The target is adenylyl-sulfate kinase from Alteromonadales.

Target sequence: MVIWLTGRQGAGKTTLAKILHNILDEKLNKVILLDGDKLREVLGNQNYDNDSRSALAMTYARLSNMLSQQGATVICATVSMFHSVREWNRSNNAQYFEVYIKVEPDVLIKRNQKQLYSEAALNNKNYLHGYDIPFEEPLAPDLILNNNGLETPLEAVNKIVMELIK

Starting minibinder: SKEETIQELKDFLAGQPPADFKPFADMVTGGDIDFDAYDLNDKDQMRRAAAALVKFMLKTGDLIVKN

The predicted pose of the binder on its target:
């Protein structure tokens, strides 16, 4: 099984992925977390384009698929939000569960405004609006988590667990 | 086991074409490992490069295997 946790930078993917890994590792024999959140380093100091981000996301998708075919339950957390990658996952994994961790734009900007925008504006004139990276919002996730701070991380992860055991 | 899963991942990465492995390894490590120092066309050096990548991912928390 591949559990794909996706959302914008600052949506809380790593926090939720680690909690989910701990819960599932108690219940299942072989649970692996792949954290593909390298965009923090890319957004801060480097000029990566969408082709490079898509290639990185596809590599994590192929690793997740390989591990799943060997009997693992794979939790893959990624900021990369490409339709082509999610379509590949859905077509190539026998068991695929897609979670969109959604954060309202104002909450996301507040969480990231001091960190990413300021660094991009100061350090690289080649970025269009620093943090303004295009993303392709999931069209048909199996679950949408609204992670706006109204519930605890554990409460959010329990929704994922409840959907997985249906 | 954890050890078997880690070895399976090393074997998978070592089985990738060098042209696929190198860009991925460079991007994941951010240059902290010099993969130009390995002859990726040599099977033994490719295994060592894959092992170095997996060790890096475990150390940084990009890969977590508990059981």
């Amino acid at each position: 099984m591949v559990i794909w946790l996706t959302g914008r930078q600052g949506a809380g993917k790593t926090t939720l992925a680690k909690i989910l890994h701990n819960i599932l590792d108690e219940k299942l024999n072989k649970v692996i977390l792949l954290d593909g959140d390298k965009l923090r380093e890319v957004l801060g100091n480097q000029n990566y384009d969408n082709d490079s981000r898509s290639a990185l996301a596809m590599t994590y998708a192929r690793l997740s698929n390989m591990l799943s075919q060997q009997g693992a339950t794979v939790i893959c957390a990624t900021v990369s939000m490409f339709h082509s990658v999610r379509e590949w996952n859905r077509s190539n994994n026998a068991q695929y569960f897609e979670v969109y961790i959604k954060v309202e734009p104002d909450v996301l900007i507040k969480r990231n405004q001091k960190q990413l925008y300021s660094e991009a504006a100061l350090n690289n004139k080649n970025y269009l609006h620093g943090y303004d990276i295009p993303f392709e919002e999931p069209l048909a996730p199996d679950l949408i988590l609204n992670n706006n701070g109204l519930e605890t991380p554990l409460e959010a992860v329990n929704k994922i667990v409840m959907e997985l055991i249906k | 086991s954890k050890e078997e899963t880690i070895q399976e991942l090393k074997d998978f990465l070592a089985g990738q074409p060098p042209a696929d492995f190198k860009p991925f390894a460079d991007m994941v490590t951010g240059g902290d490992i010099d993969f130009d120092a390995y002859d990726l066309n040599d099977k033994d050096q490719m295994r060592r490069a894959a092992a170095a990548l997996v060790k890096f991912m475990l150390k940084t928390g990009d890969l977590i295997v508990k059981n």

All structures and binding effects here are computed predictions, not experimental measurements.

## Variant 1: F24T

When F24T is modeled, the complex is strongly destabilized relative to the parent sequence (the best design so far, here the starting one). F24, on binder helix 2, rests against the target's helical L56, T59 and L63. With threonine there, the binder cannot be placed reliably, perhaps because a hydroxyl suits this largely nonpolar patch poorly. F24 stays.

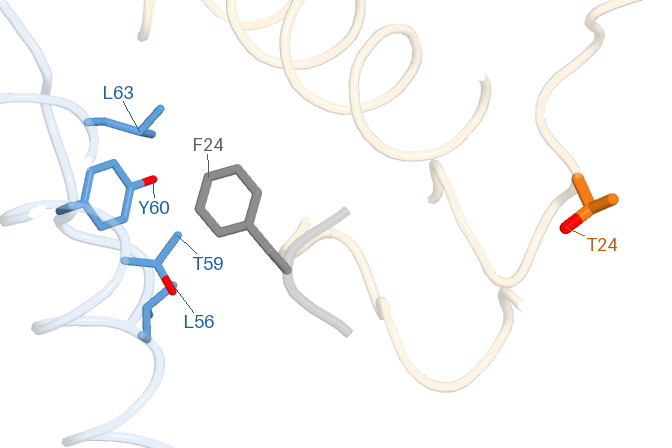
F24T overlaid on the parent's pose near target L56, T59, Y60 and L63, with the old side chain gray, the new one orange and target residues blue. In every panel, a dashed line is a polar contact in that particular model; the text follows the consensus of the predictions, so the two can differ.

## Variant 2: M27T and V28S

With M27T and V28S, the binder is predicted to bind much less readily. On its helix 2, M27 lies against target S52 and L56, while V28 grazes target L56 and Y60. The variant has no dependable binding mode. Small polar groups probably cover this surface badly, though neither change can be blamed alone. Both are dropped.

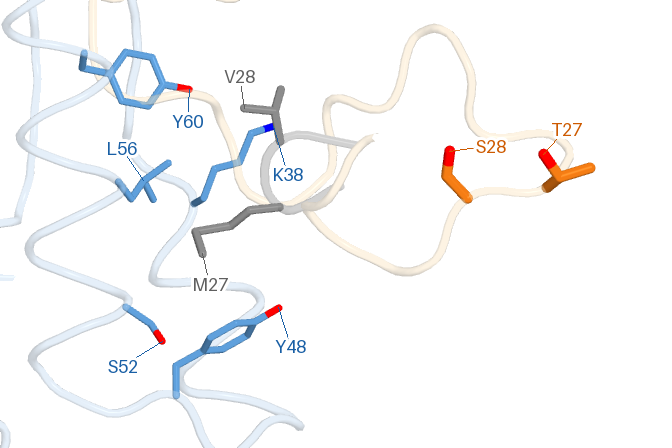
M27T and V28S overlaid near target Y48, S52, L56 and Y60.

## Variant 3: F24V

The F24V variant's predicted affinity stays about level with the parent sequence. Valine keeps target T59 and L63 but no longer reaches L56. It has nearly the shape of threonine, which suggests that polarity, more than size, was the trouble with F24T. The change is not kept.

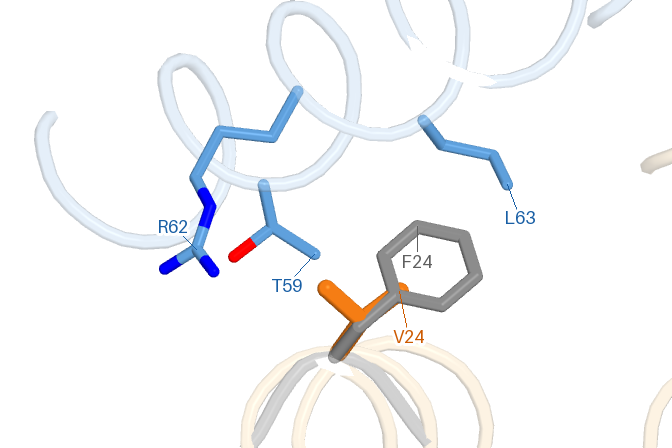
F24V beside target T59, R62 and L63.

## Variant 4: L9E and F24S

As far as predicted binding goes, L9E with F24S is highly detrimental. L9, on binder helix 1, only brushes target L63 and M66, next to the patch that binder F24 covers. No convincing complex emerges. A charge and a hydroxyl facing nonpolar surface could each be costly, and the pair is discarded.

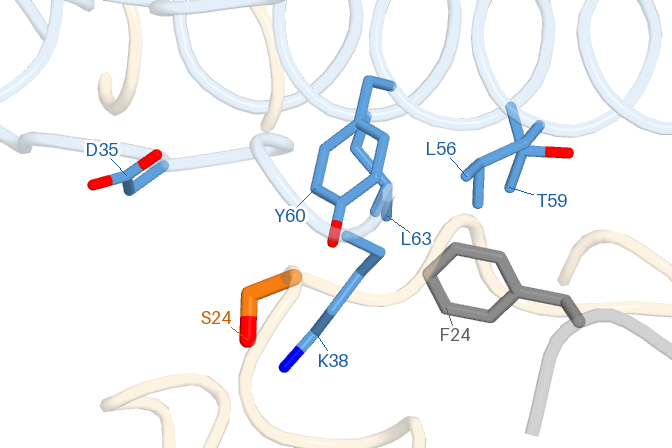
F24S overlaid near target L56, T59, Y60 and L63.

## Variant 5: M27L and D62F

One would expect the variant with M27L and D62F to bind more weakly than the parent sequence. Beforehand, binder M27 touches target S52 and L56, and binder loop residue D62 forms a backbone hydrogen bond with target D35. The new placement is too uncertain for contacts to show which change hurts. Neither is kept.

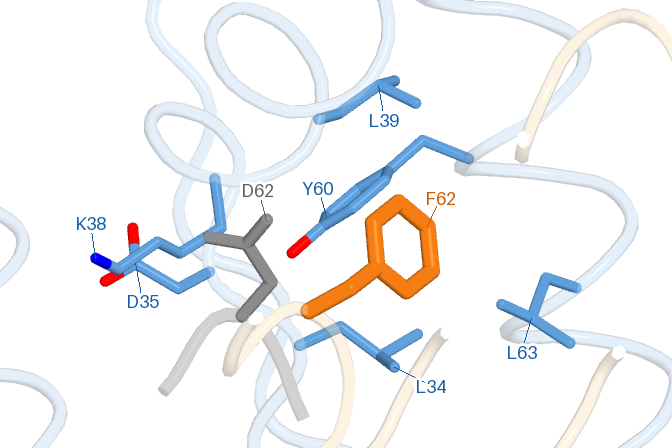
D62F with target L34, D35 and K38.

## Variant 6: F24R

Modeling F24R leaves the complex severely destabilized, with no trustworthy docking position. Arginine brings a charge to where the ring met target L56, T59 and L63, and burying it among leucines is probably expensive. F24 stays.

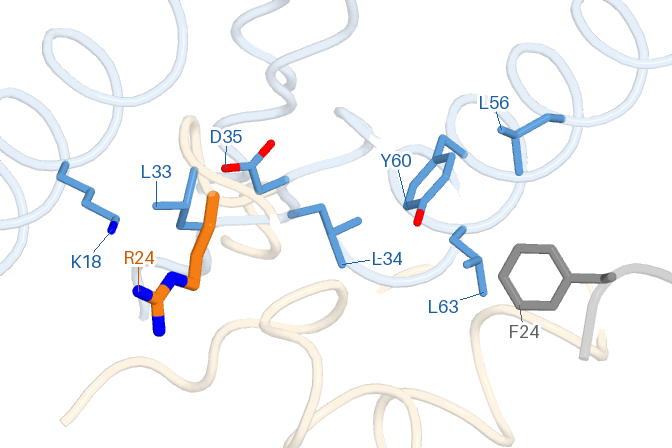
F24R overlaid near target L56, Y60 and L63.

## Variant 7: D20E and P23L

Given D20E and P23L, the binder is predicted to bind far more readily. Neither of the original helix 2 residues holds a lasting contact. Now E20, longer by a methylene, forms a salt bridge with target R62, and L23 settles against target Y48 and S52. Removing proline may also steady the helix.

Elsewhere, binder M27 reaches target R53, and target R40 gains a hydrogen bond to the binder's V28 backbone and packing from its F56. The salt bridge from binder E8 to target K30 is lost. The credit cannot be divided, and both changes enter the parent sequence.

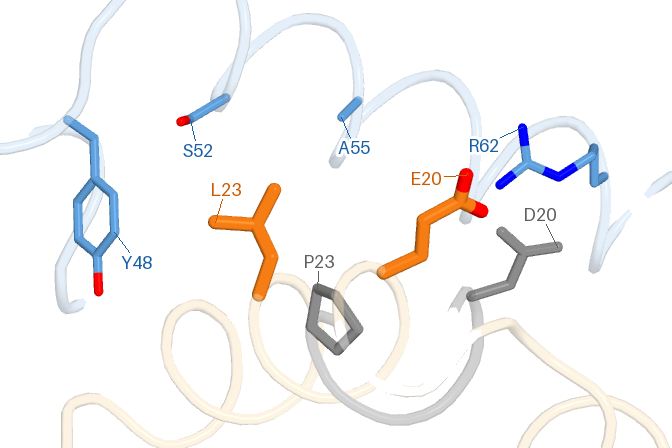
D20E and P23L with target Y48, S52, A55 and R62.

## Variant 8: F24L

The F24L variant's computed affinity sinks far below that of the new parent sequence. Here F24 spans target L56, T59, Y60 and L63, whereas leucine retains only T59. The recently gained contacts with target R53 and R40 also disappear. Being hydrophobic is evidently not enough. Since the smaller valine was tolerated in the earlier parent, shape or the surrounding interface may matter. The change is dropped.

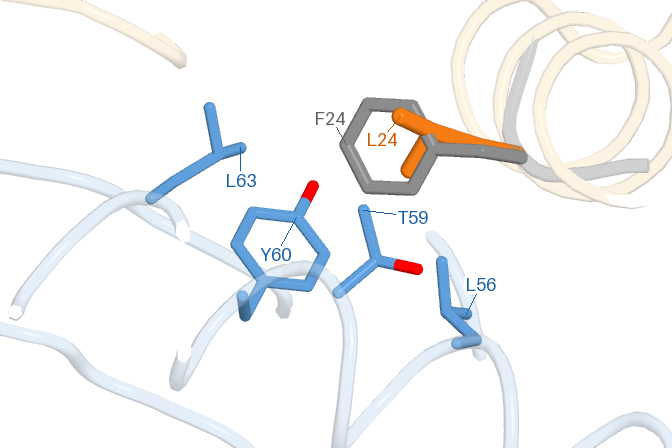
F24L with target L56, T59, Y60 and L63.

## Variant 9: M27R

For modeled binding, M27R is detrimental. Methionine fits among target Y48, S52, R53 and L56, but arginine touches only L56. A positive charge near target R53 is plausibly a poor substitute for a flexible nonpolar chain, and M27 remains.

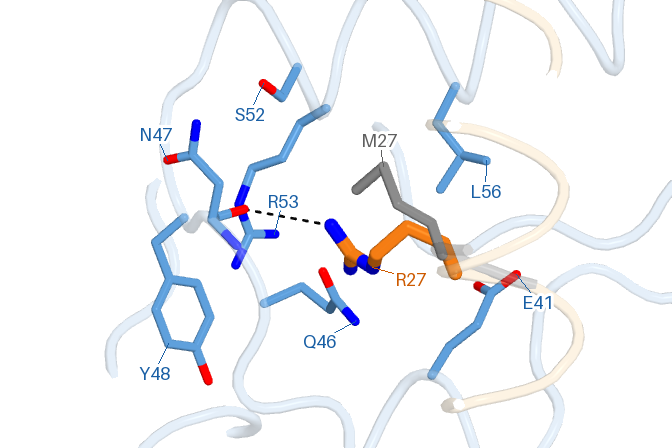
M27R with target Y48, S52, R53 and L56.

## Variant 10: F24M and D26A

One would expect F24M with D26A to bind much more weakly than the parent sequence. M24 holds target L56 and T59 but gives up Y60 and L63, while binder position 26 skims target Y48 either way. Binder L9 replaces L13 against target L63, and binder V28 and F56 let go of target R40. The contacts point toward the missing ring, although the changes are not separated. Neither is kept.

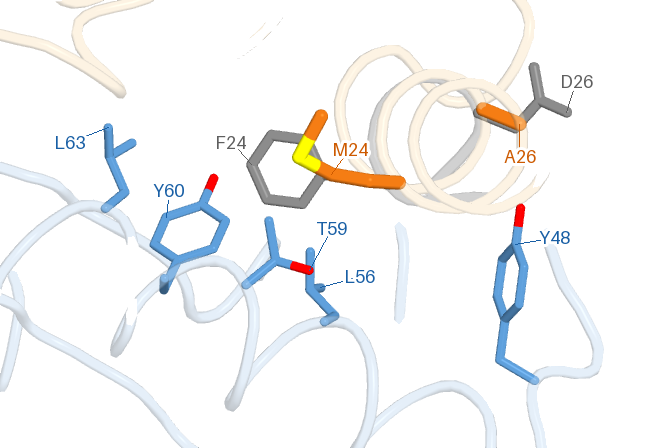
F24M and D26A with target Y48, L56, T59, Y60 and L63.

## Variant 11: D26T

When D26T is modeled, the complex is essentially unaffected. Both side chains at this helix 2 position make only glancing contact with target Y48, so the charge seems to contribute little. D26 stays.

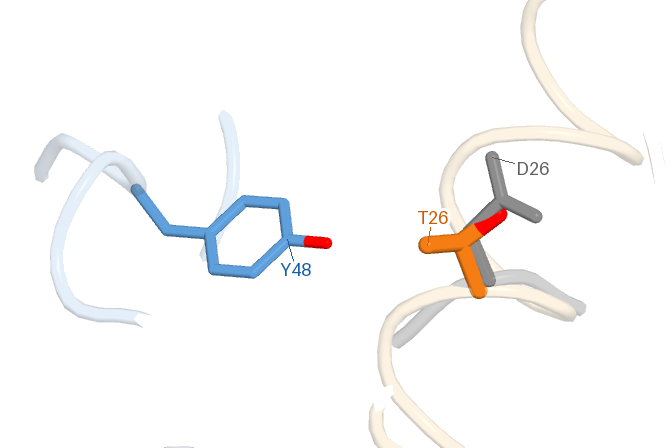
D26T beside target Y48.

## Variant 12: E8L

Carrying E8L, the binder is predicted to bind about as before. On its helix 1, leucine leans on target M66 and Q70, which glutamate scarcely reached, but binder T5 loses its hydrogen bond and packing with target K30. These effects may cancel, and E8 is retained.

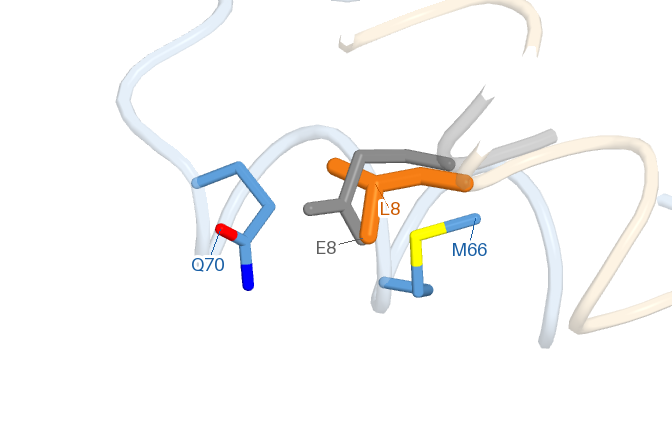
E8L beside target M66 and Q70.

## Variant 13: L9I

The L9I variant's predicted affinity rises above that of the parent sequence. Leucine contacts target L67, and isoleucine covers L63 as well, so branching nearer the backbone may fit this nonpolar surface better. Binder E8 regains its salt bridge with target K30 and binder Q16 hydrogen-bonds to target T59, although binder L13 leaves target L63. L9I joins the parent sequence.

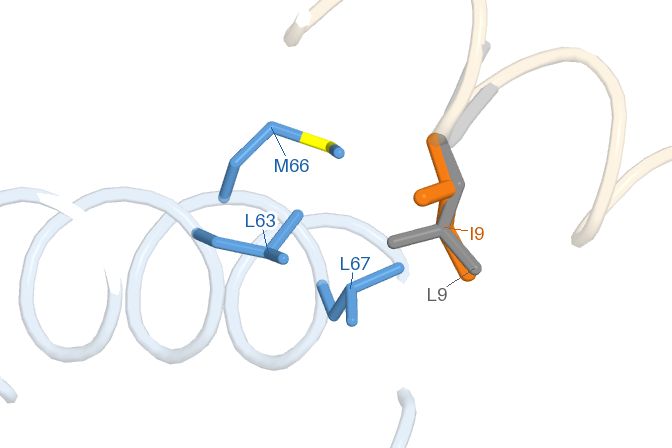
L9I with target L63, M66 and L67.

## Variant 14: F24D

In terms of predicted binding, F24D is very harmful. The ring in this parent sits against target L56, T59 and Y60, and with aspartate the binder finds no well-defined position. Stripping water from a carboxylate here is probably costly, in line with the other polar replacements. F24 is kept.

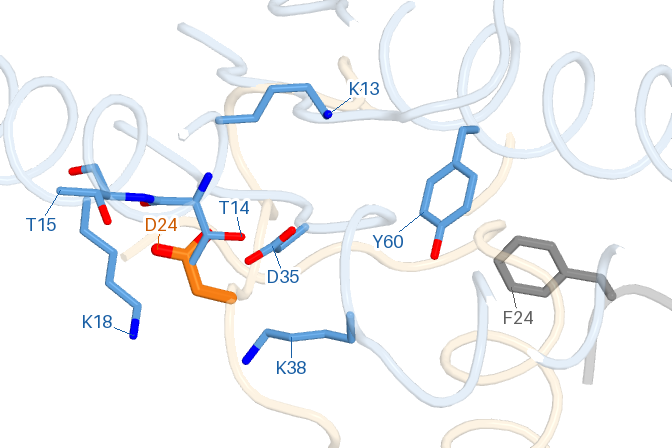
F24D overlaid on the parent's pose, with target K18, D35, K38 and Y60.

## Variant 15: K66F

One would expect the K66F variant to bind about as tightly as the parent sequence. This binder loop lysine lies along target H21 and D25 and hydrogen-bonds to N22. Phenylalanine instead meets target K30 and I32, with a backbone hydrogen bond to V31. Binder N67 gains a hydrogen bond to target D25, while binder T5 and E8 lose target K30. It looks like an even trade, and K66 stays.

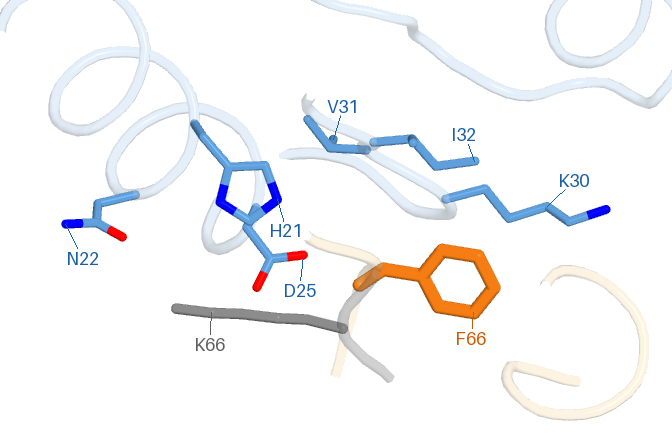
K66F with target H21, N22, D25, K30, V31 and I32.

## Variant 16: F12M

With F12M modeled, the complex is greatly destabilized. Methionine on binder helix 1 touches target R62, L63 and M66 just as phenylalanine does, so the local contacts do not explain the drop. Elsewhere, binder T5, E8 and I9 lose target I32, K30 and L63 respectively, while binder E8, L13 and D62 pick up target Q70, L63 and K38. The rigid ring may seat the helix better. The change is dropped.

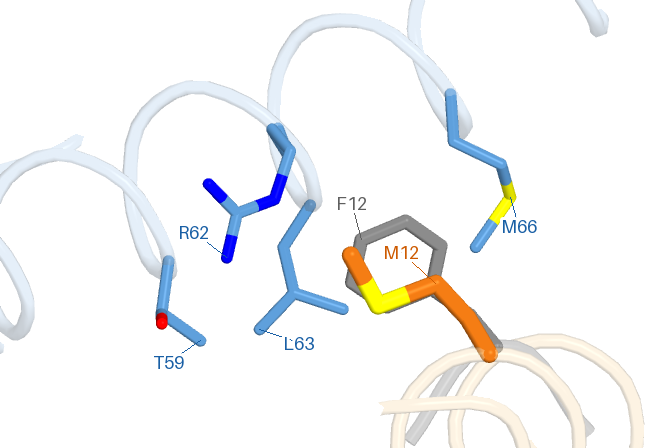
F12M with target T59, R62, L63 and M66.

## What the target wants

The best design overall is variant 13, which carries L9I, D20E and P23L and is predicted to bind far better than the start.

Final sequence: SKEETIQEIKDFLAGQPPAEFKLFADMVTGGDIDFDAYDLNDKDQMRRAAAALVKFMLKTGDLIVKN

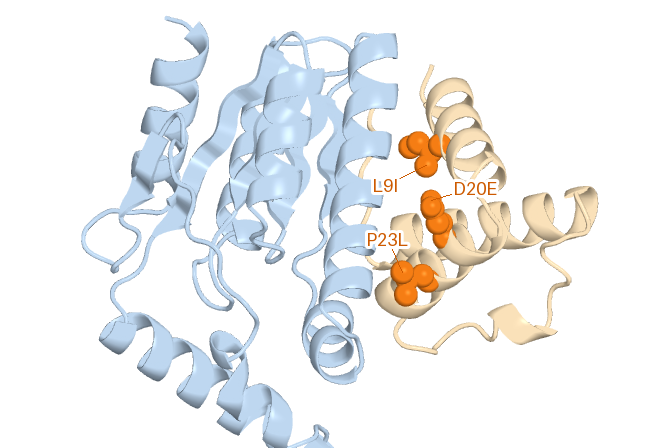
The final complex, with the target pale blue, the binder pale orange and the side chains changed by L9I, D20E and P23L as orange spheres.

The predictions favor nonpolar coverage of the target's helical surface from S52 to L67. On the binder, that means phenylalanine at 12 and 24, isoleucine over leucine at 9, and methionine at 27. They also favor binder E20 and L23, tested only together, reaching target R62 and the Y48 region. The binder's C-terminal loop adds backbone hydrogen bonds from D62 and I64 to target D35 and L33, though its side-chain preferences are little explored.

The models argue against polar or charged residues at binder position 24 and arginine at 27. Even hydrophobic substitutes for the rings are risky, with only F24V tolerated, and that in the starting design. Binder positions 8, 26 and 66 accept the changes tried without a predicted gain.